The surface this binder covered was mostly beta strand, with exposed arginines, a patch of aromatic and aliphatic side chains, and a loop carrying another arginine. It belonged to Protection of telomeres protein 1c (POT1C) from Arabidopsis thaliana.

The target sequence was: MAKKRDSPKLIKIKDAIKLINQEVSLIGIVLEQREPKQCRNNDWICTLRIIDDTYPSPGLTVNVYSRTLEQLPQIKNHDDMILFTRIKMQTFDSGKRVNAACSRWVSSFALFEGEDLILHADEDTSAVFVWDGTDAPPASILAK

The starting antibody Fv was: VH: QLQLQESGPGLVKPSETLSLTCTVSGDSISSSSYYWGWIRQPPGKGLEWIGEIYHSGSTYYNPSLKSRVTISVDTSKNQFSLKLSSVTAADTAVYYCARETTMDEWVNDFWFDYWGQGTLVTVSS VL: SYVLTQPPSVSVAPGQTARITCGGNNIGYESVHWYQQPPGQAPVVVVYYDNDRPSGIPERFSGSNSGNTATLTISRVEAGDEAVYYCQVWDSSSDHWVFGGGTKLTVL

Nothing was measured in a lab: every structure and every effect was a computed prediction. Numbering ran sequentially along each chain, and I'll mark binder residues as heavy or light.

At the start, the heavy CDR-H3 loop lay across target Tyr65 and Phe92, the light chain met target Arg34 and Lys37, and both chains gathered around target Arg40. That design was our first baseline.

After heavy Met103→Tyr/Asn108→Lys, predicted binding was about unchanged. In CDR-H3, the methionine had rested on target Phe92; tyrosine also reached target Ile45 and Asn63, with a backbone hydrogen bond to Asn99. The lysine traded target Arg40 for Cys39 and Asn41. Gains and losses may have cancelled, and the baseline stood.

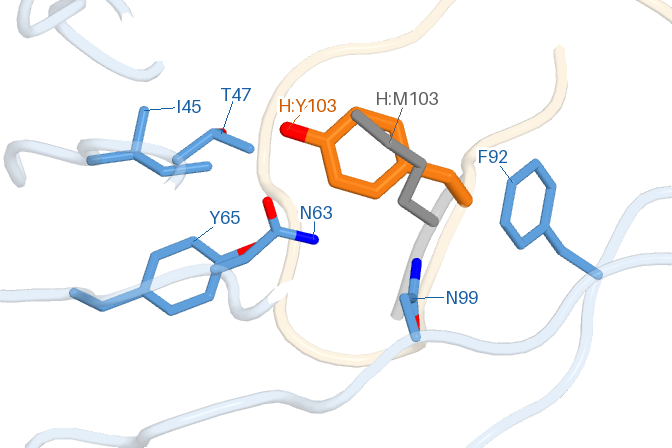
Heavy Met103→Tyr near target Ile45, Asn63 and Phe92, with the old side chain gray, the new one orange and target residues blue. Here and below, any dashes link polar atoms that lie close in one sampled model; only those that persist from model to model count as bonds in the text.

With heavy Met103→Gln/light Trp90→Tyr, the interaction was predicted to be strongly disfavoured. The methionine had touched target Phe92, and the CDR-L3 tryptophan had lain against target Arg40. The mutant could not be placed reliably, so neither mutation could be singled out.

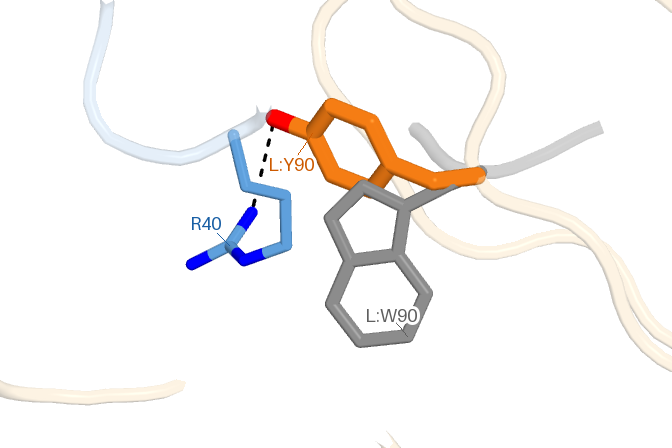
Light Trp90→Tyr beside target Arg40.

Heavy Met103→Phe/light Trp97→Tyr was expected to leave the antibody far better able to bind, and became the baseline. Phenylalanine kept target Phe92 and added Ile45, Asn63 and a backbone hydrogen bond to Asn99, plausibly filling that patch better. In CDR-L3, tyrosine replaced packing against target Arg40 with a hydrogen bond. Heavy Tyr103 had made the same contacts as phenylalanine without a net gain, so we can't credit the ring alone.

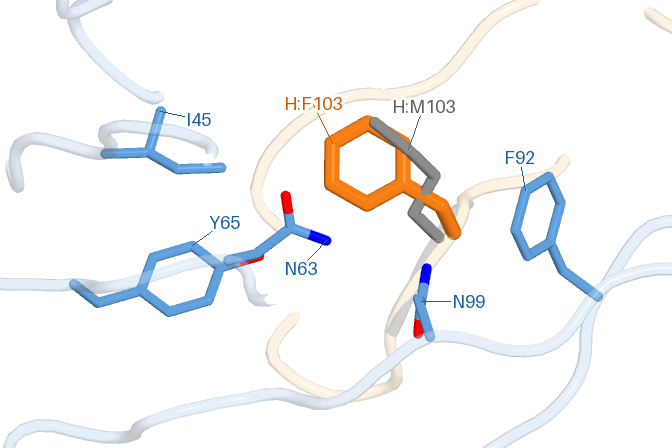
Heavy Met103→Phe among target Ile45, Asn63, Phe92 and Asn99.

The mutant bearing heavy Tyr35→Glu/light Ser55→Asp/light Trp90→Glu was modelled as binding far less tightly than the baseline. Both aromatics had bordered target Arg40, the CDR-H1 tyrosine only marginally, and the CDR-L2 serine had hydrogen-bonded to target Asp93. No dependable structure emerged, but repulsion between aspartates and loss of the tryptophan ring were both plausible costs.

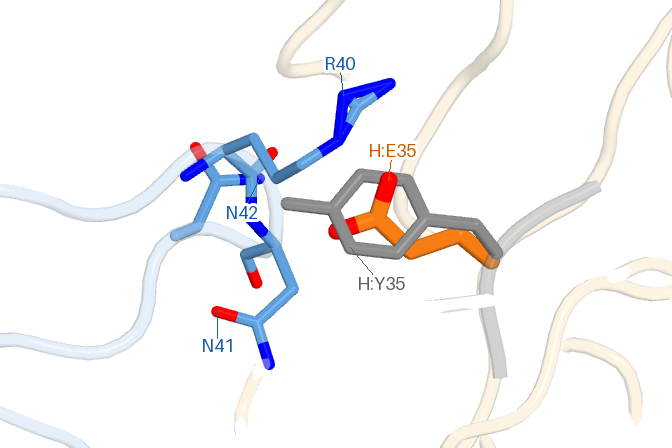
Heavy Tyr35→Glu near target Arg40, Asn41 and Asn42, with the old binder overlaid on the new pose.

After light Trp90→Phe alone, predicted binding fell sharply. The new contacts were uncertain, but here the mutation was isolated. Tryptophan's broad, electron-rich ring suits an arginine's flat, charged end, and a smaller ring apparently could not replace it against target Arg40.

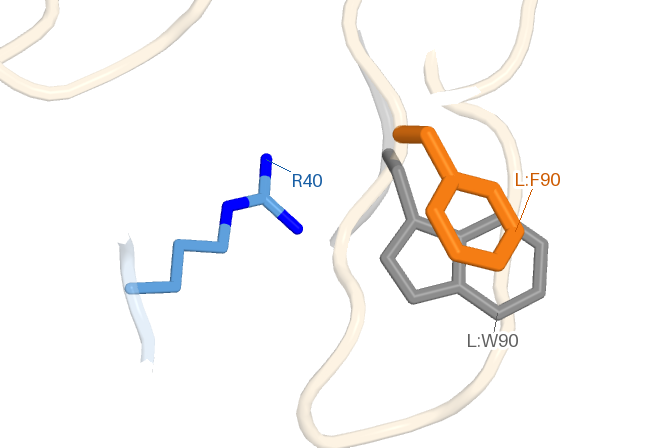
Light Trp90→Phe beside target Arg40, with the old binder overlaid on the new pose.

With light Asp52→Thr, the computed interaction was heavily disfavoured. This CDR-L2 aspartate had formed a salt bridge with target Arg34. The mutant had no trustworthy placement, but a neutral threonine could not supply that charge, which probably explained the drop.

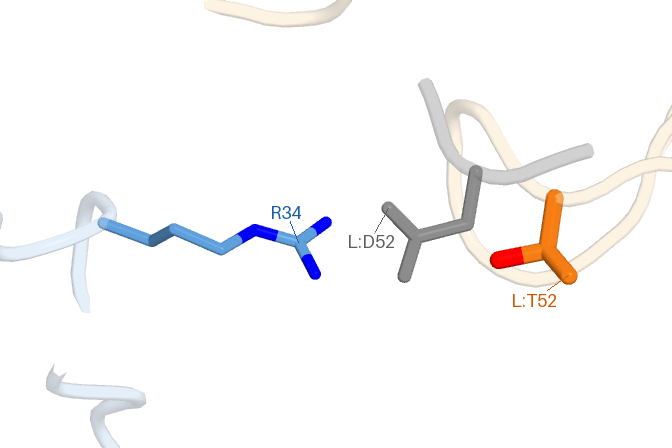
Light Asp52→Thr beside target Arg34.

Light Ser31→Trp/Tyr97→Trp was predicted to leave the antibody much less able to bind. The CDR-L1 serine had only grazed target Lys37, while the tyrosine had hydrogen-bonded to target Arg40. The new arrangement was unresolved. Crowding at light position 31 was possible, but so was a cost from restoring light Trp97.

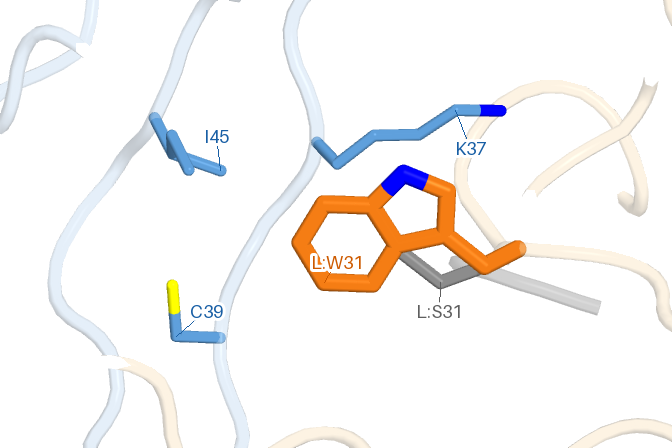
Light Ser31→Trp near target Lys37, Cys39 and Ile45.

The mutant bearing heavy Asn108→Gly/heavy Phe110→Tyr/light Asn51→Glu was modelled as engaging more tightly than the baseline, and replaced it. In CDR-H3, glycine gave up packing against target Cys39, and tyrosine kept a ring against target Arg40. In CDR-L2, glutamate turned a glancing contact with target Arg34 into packing and a salt bridge, though it sat near the like-charged target Glu32. Elsewhere, heavy Glu100 lost its bridge to target Arg40. The new bridge may have outweighed these costs, but it was never tested alone.

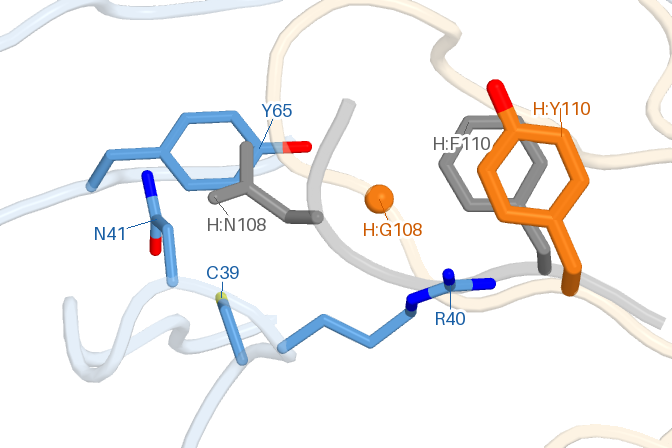
Heavy Asn108→Gly/Phe110→Tyr near target Cys39, Arg40, Asn41 and Tyr65.

After heavy Gly108→Asn/heavy Tyr110→Phe/light Tyr97→Ala, predicted binding was greatly reduced. All the replaced residues had bordered target Arg40, and no reliable complex emerged. The heavy mutations restored residues that an earlier baseline had accommodated, so suspicion fell on the alanine, which removed both a ring and a hydrogen bond.

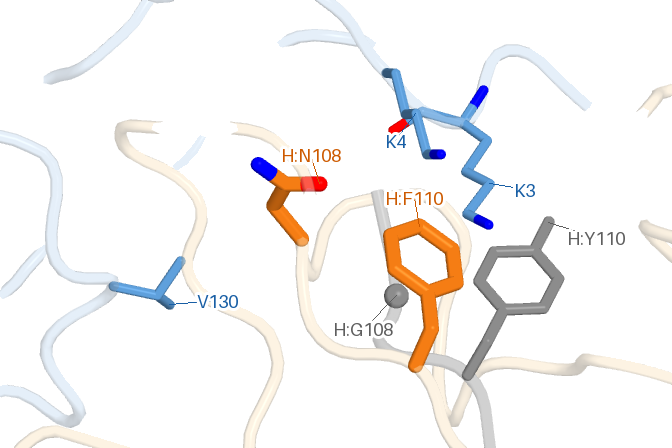
Heavy Gly108→Asn/Tyr110→Phe with target Lys3, Lys4 and Val130, the old binder overlaid on the new pose.

With heavy Val107→Ser/light Tyr49→Ser, the predicted interaction was essentially unaffected, and the baseline stayed. The CDR-H3 valine had leaned on target Asn41 and Tyr65; serine made a backbone hydrogen bond to the latter. In CDR-L2, the tyrosine's packing against target Arg34 and hydrogen bonds to Arg34 and Thr47 disappeared, as did the bridge from heavy Glu52 to target Arg40. The contacts didn't explain why this cost so little.

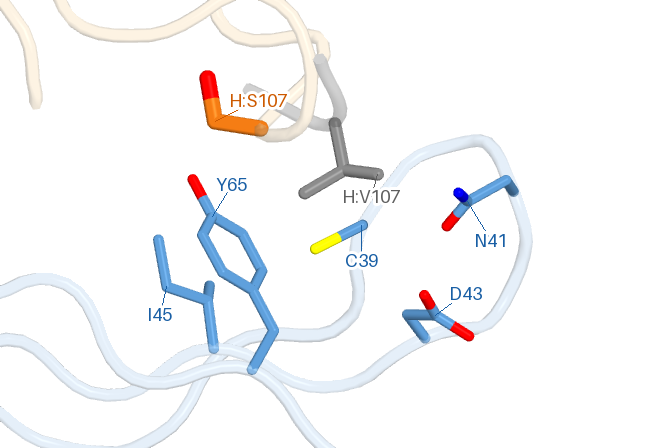
Heavy Val107→Ser near target Asn41, Asp43 and Tyr65.

Heavy Gly108→Asn/Tyr110→Lys was expected to leave the antibody far less able to bind. The glycine had just brushed the target, whereas the tyrosine had rested against target Arg40. Without a credible structure, we can only infer that a positive charge was a poor substitute for a ring beside that arginine.

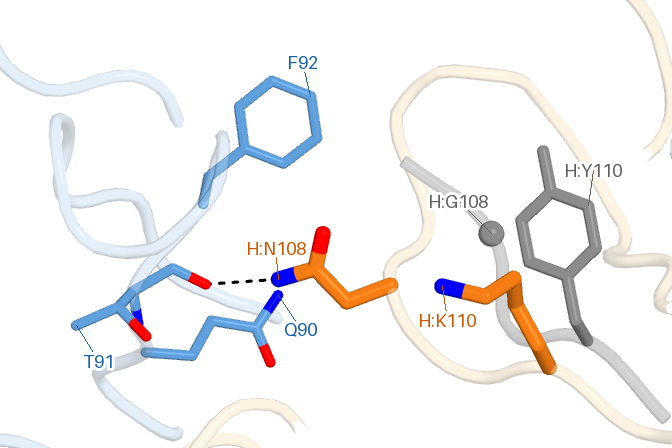
Heavy Gly108→Asn/Tyr110→Lys with target Gln90, Thr91 and Phe92, the old binder overlaid on the new pose.

The mutant bearing heavy Val107→Leu was computed to bind about as tightly as the baseline, and was not kept. Leucine held on to target Tyr65 but left Asn41. Light Tyr97 also lost its hydrogen bond to target Arg40, suggesting that this bond was dispensable or offset by small gains elsewhere.

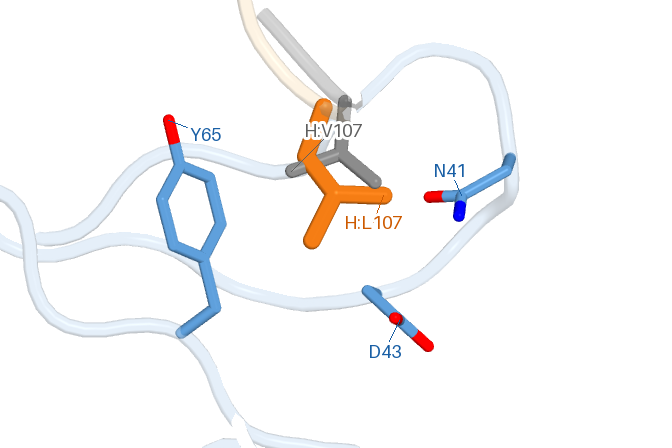
Heavy Val107→Leu near target Asn41, Asp43 and Tyr65.

After heavy Val107→Ile/light Tyr49→Thr, predicted binding was reduced. Isoleucine kept target Asn41 but exchanged Tyr65 for Trp105, while threonine lost the tyrosine's hydrogen bonds and scarcely reached target Arg34. Removing light Tyr49 had been tolerated in the double serine mutant, so the departure from target Tyr65 may have mattered more.

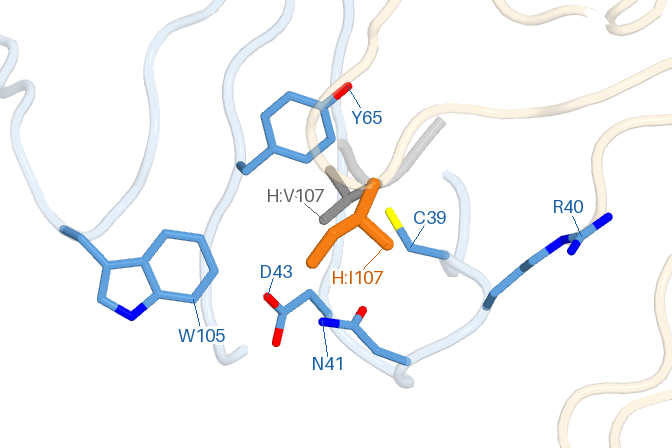
Heavy Val107→Ile near target Asn41, Tyr65 and Trp105.

With heavy Val107→Ala/light Glu30→Lys, the interaction was predicted to be favoured, and this mutant became the baseline. Alanine released target Asn41 and stayed against Tyr65. In CDR-L1, lysine kept the backbone hydrogen bond to target Lys37 despite the reversed charge. Light Glu51 no longer sat close to target Glu32, but that had also happened in the previous, weaker mutant, so the contacts left the gain unexplained.

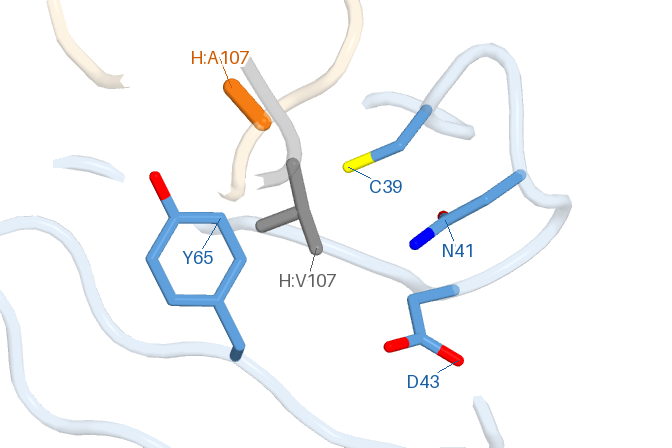
Heavy Val107→Ala near target Cys39, Asn41, Asp43 and Tyr65.

That mutant was the best overall, with predicted binding far better than at the start. It carried heavy Phe103, Ala107, Gly108 and Tyr110, with light Lys30, Glu51 and Tyr97.

Its sequence was: VH: QLQLQESGPGLVKPSETLSLTCTVSGDSISSSSYYWGWIRQPPGKGLEWIGEIYHSGSTYYNPSLKSRVTISVDTSKNQFSLKLSSVTAADTAVYYCARETTFDEWAGDYWFDYWGQGTLVTVSS VL: SYVLTQPPSVSVAPGQTARITCGGNNIGYKSVHWYQQPPGQAPVVVVYYDEDRPSGIPERFSGSNSGNTATLTISRVEAGDEAVYYCQVWDSSSDHYVFGGGTKLTVL

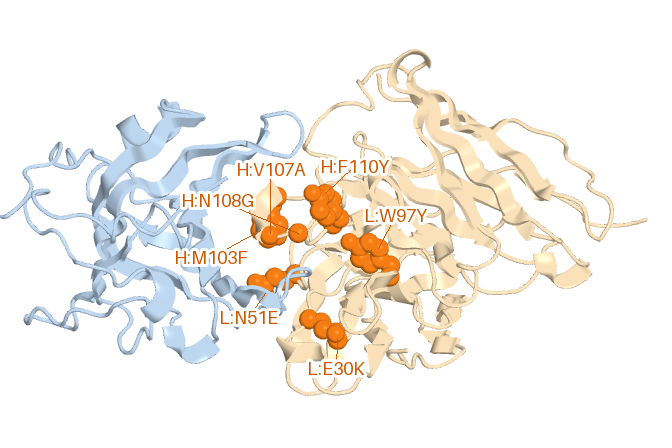
The final complex, with the target pale blue, the binder pale orange and side chains that differ from the start as orange spheres.

So what did this target want? Around target Arg40, the predictions favoured aromatics: tryptophan at light 90 and tyrosines at light 97 and heavy 110, with heavy Glu52 supplying a countercharge. At target Arg34 they favoured acids, clearly light Asp52 and possibly light Glu51. Across target Ile45, Phe92 and Tyr65, the preferred CDR-H3 combined phenylalanine at heavy 103 with small residues at heavy 107 and 108, though each arrived alongside other mutations.

The predictions argued most directly against shrinking light Trp90 or neutralising light Asp52. With less certainty, they also warned against bulk at light 31, alanine at light 97 and a positive charge at heavy 110.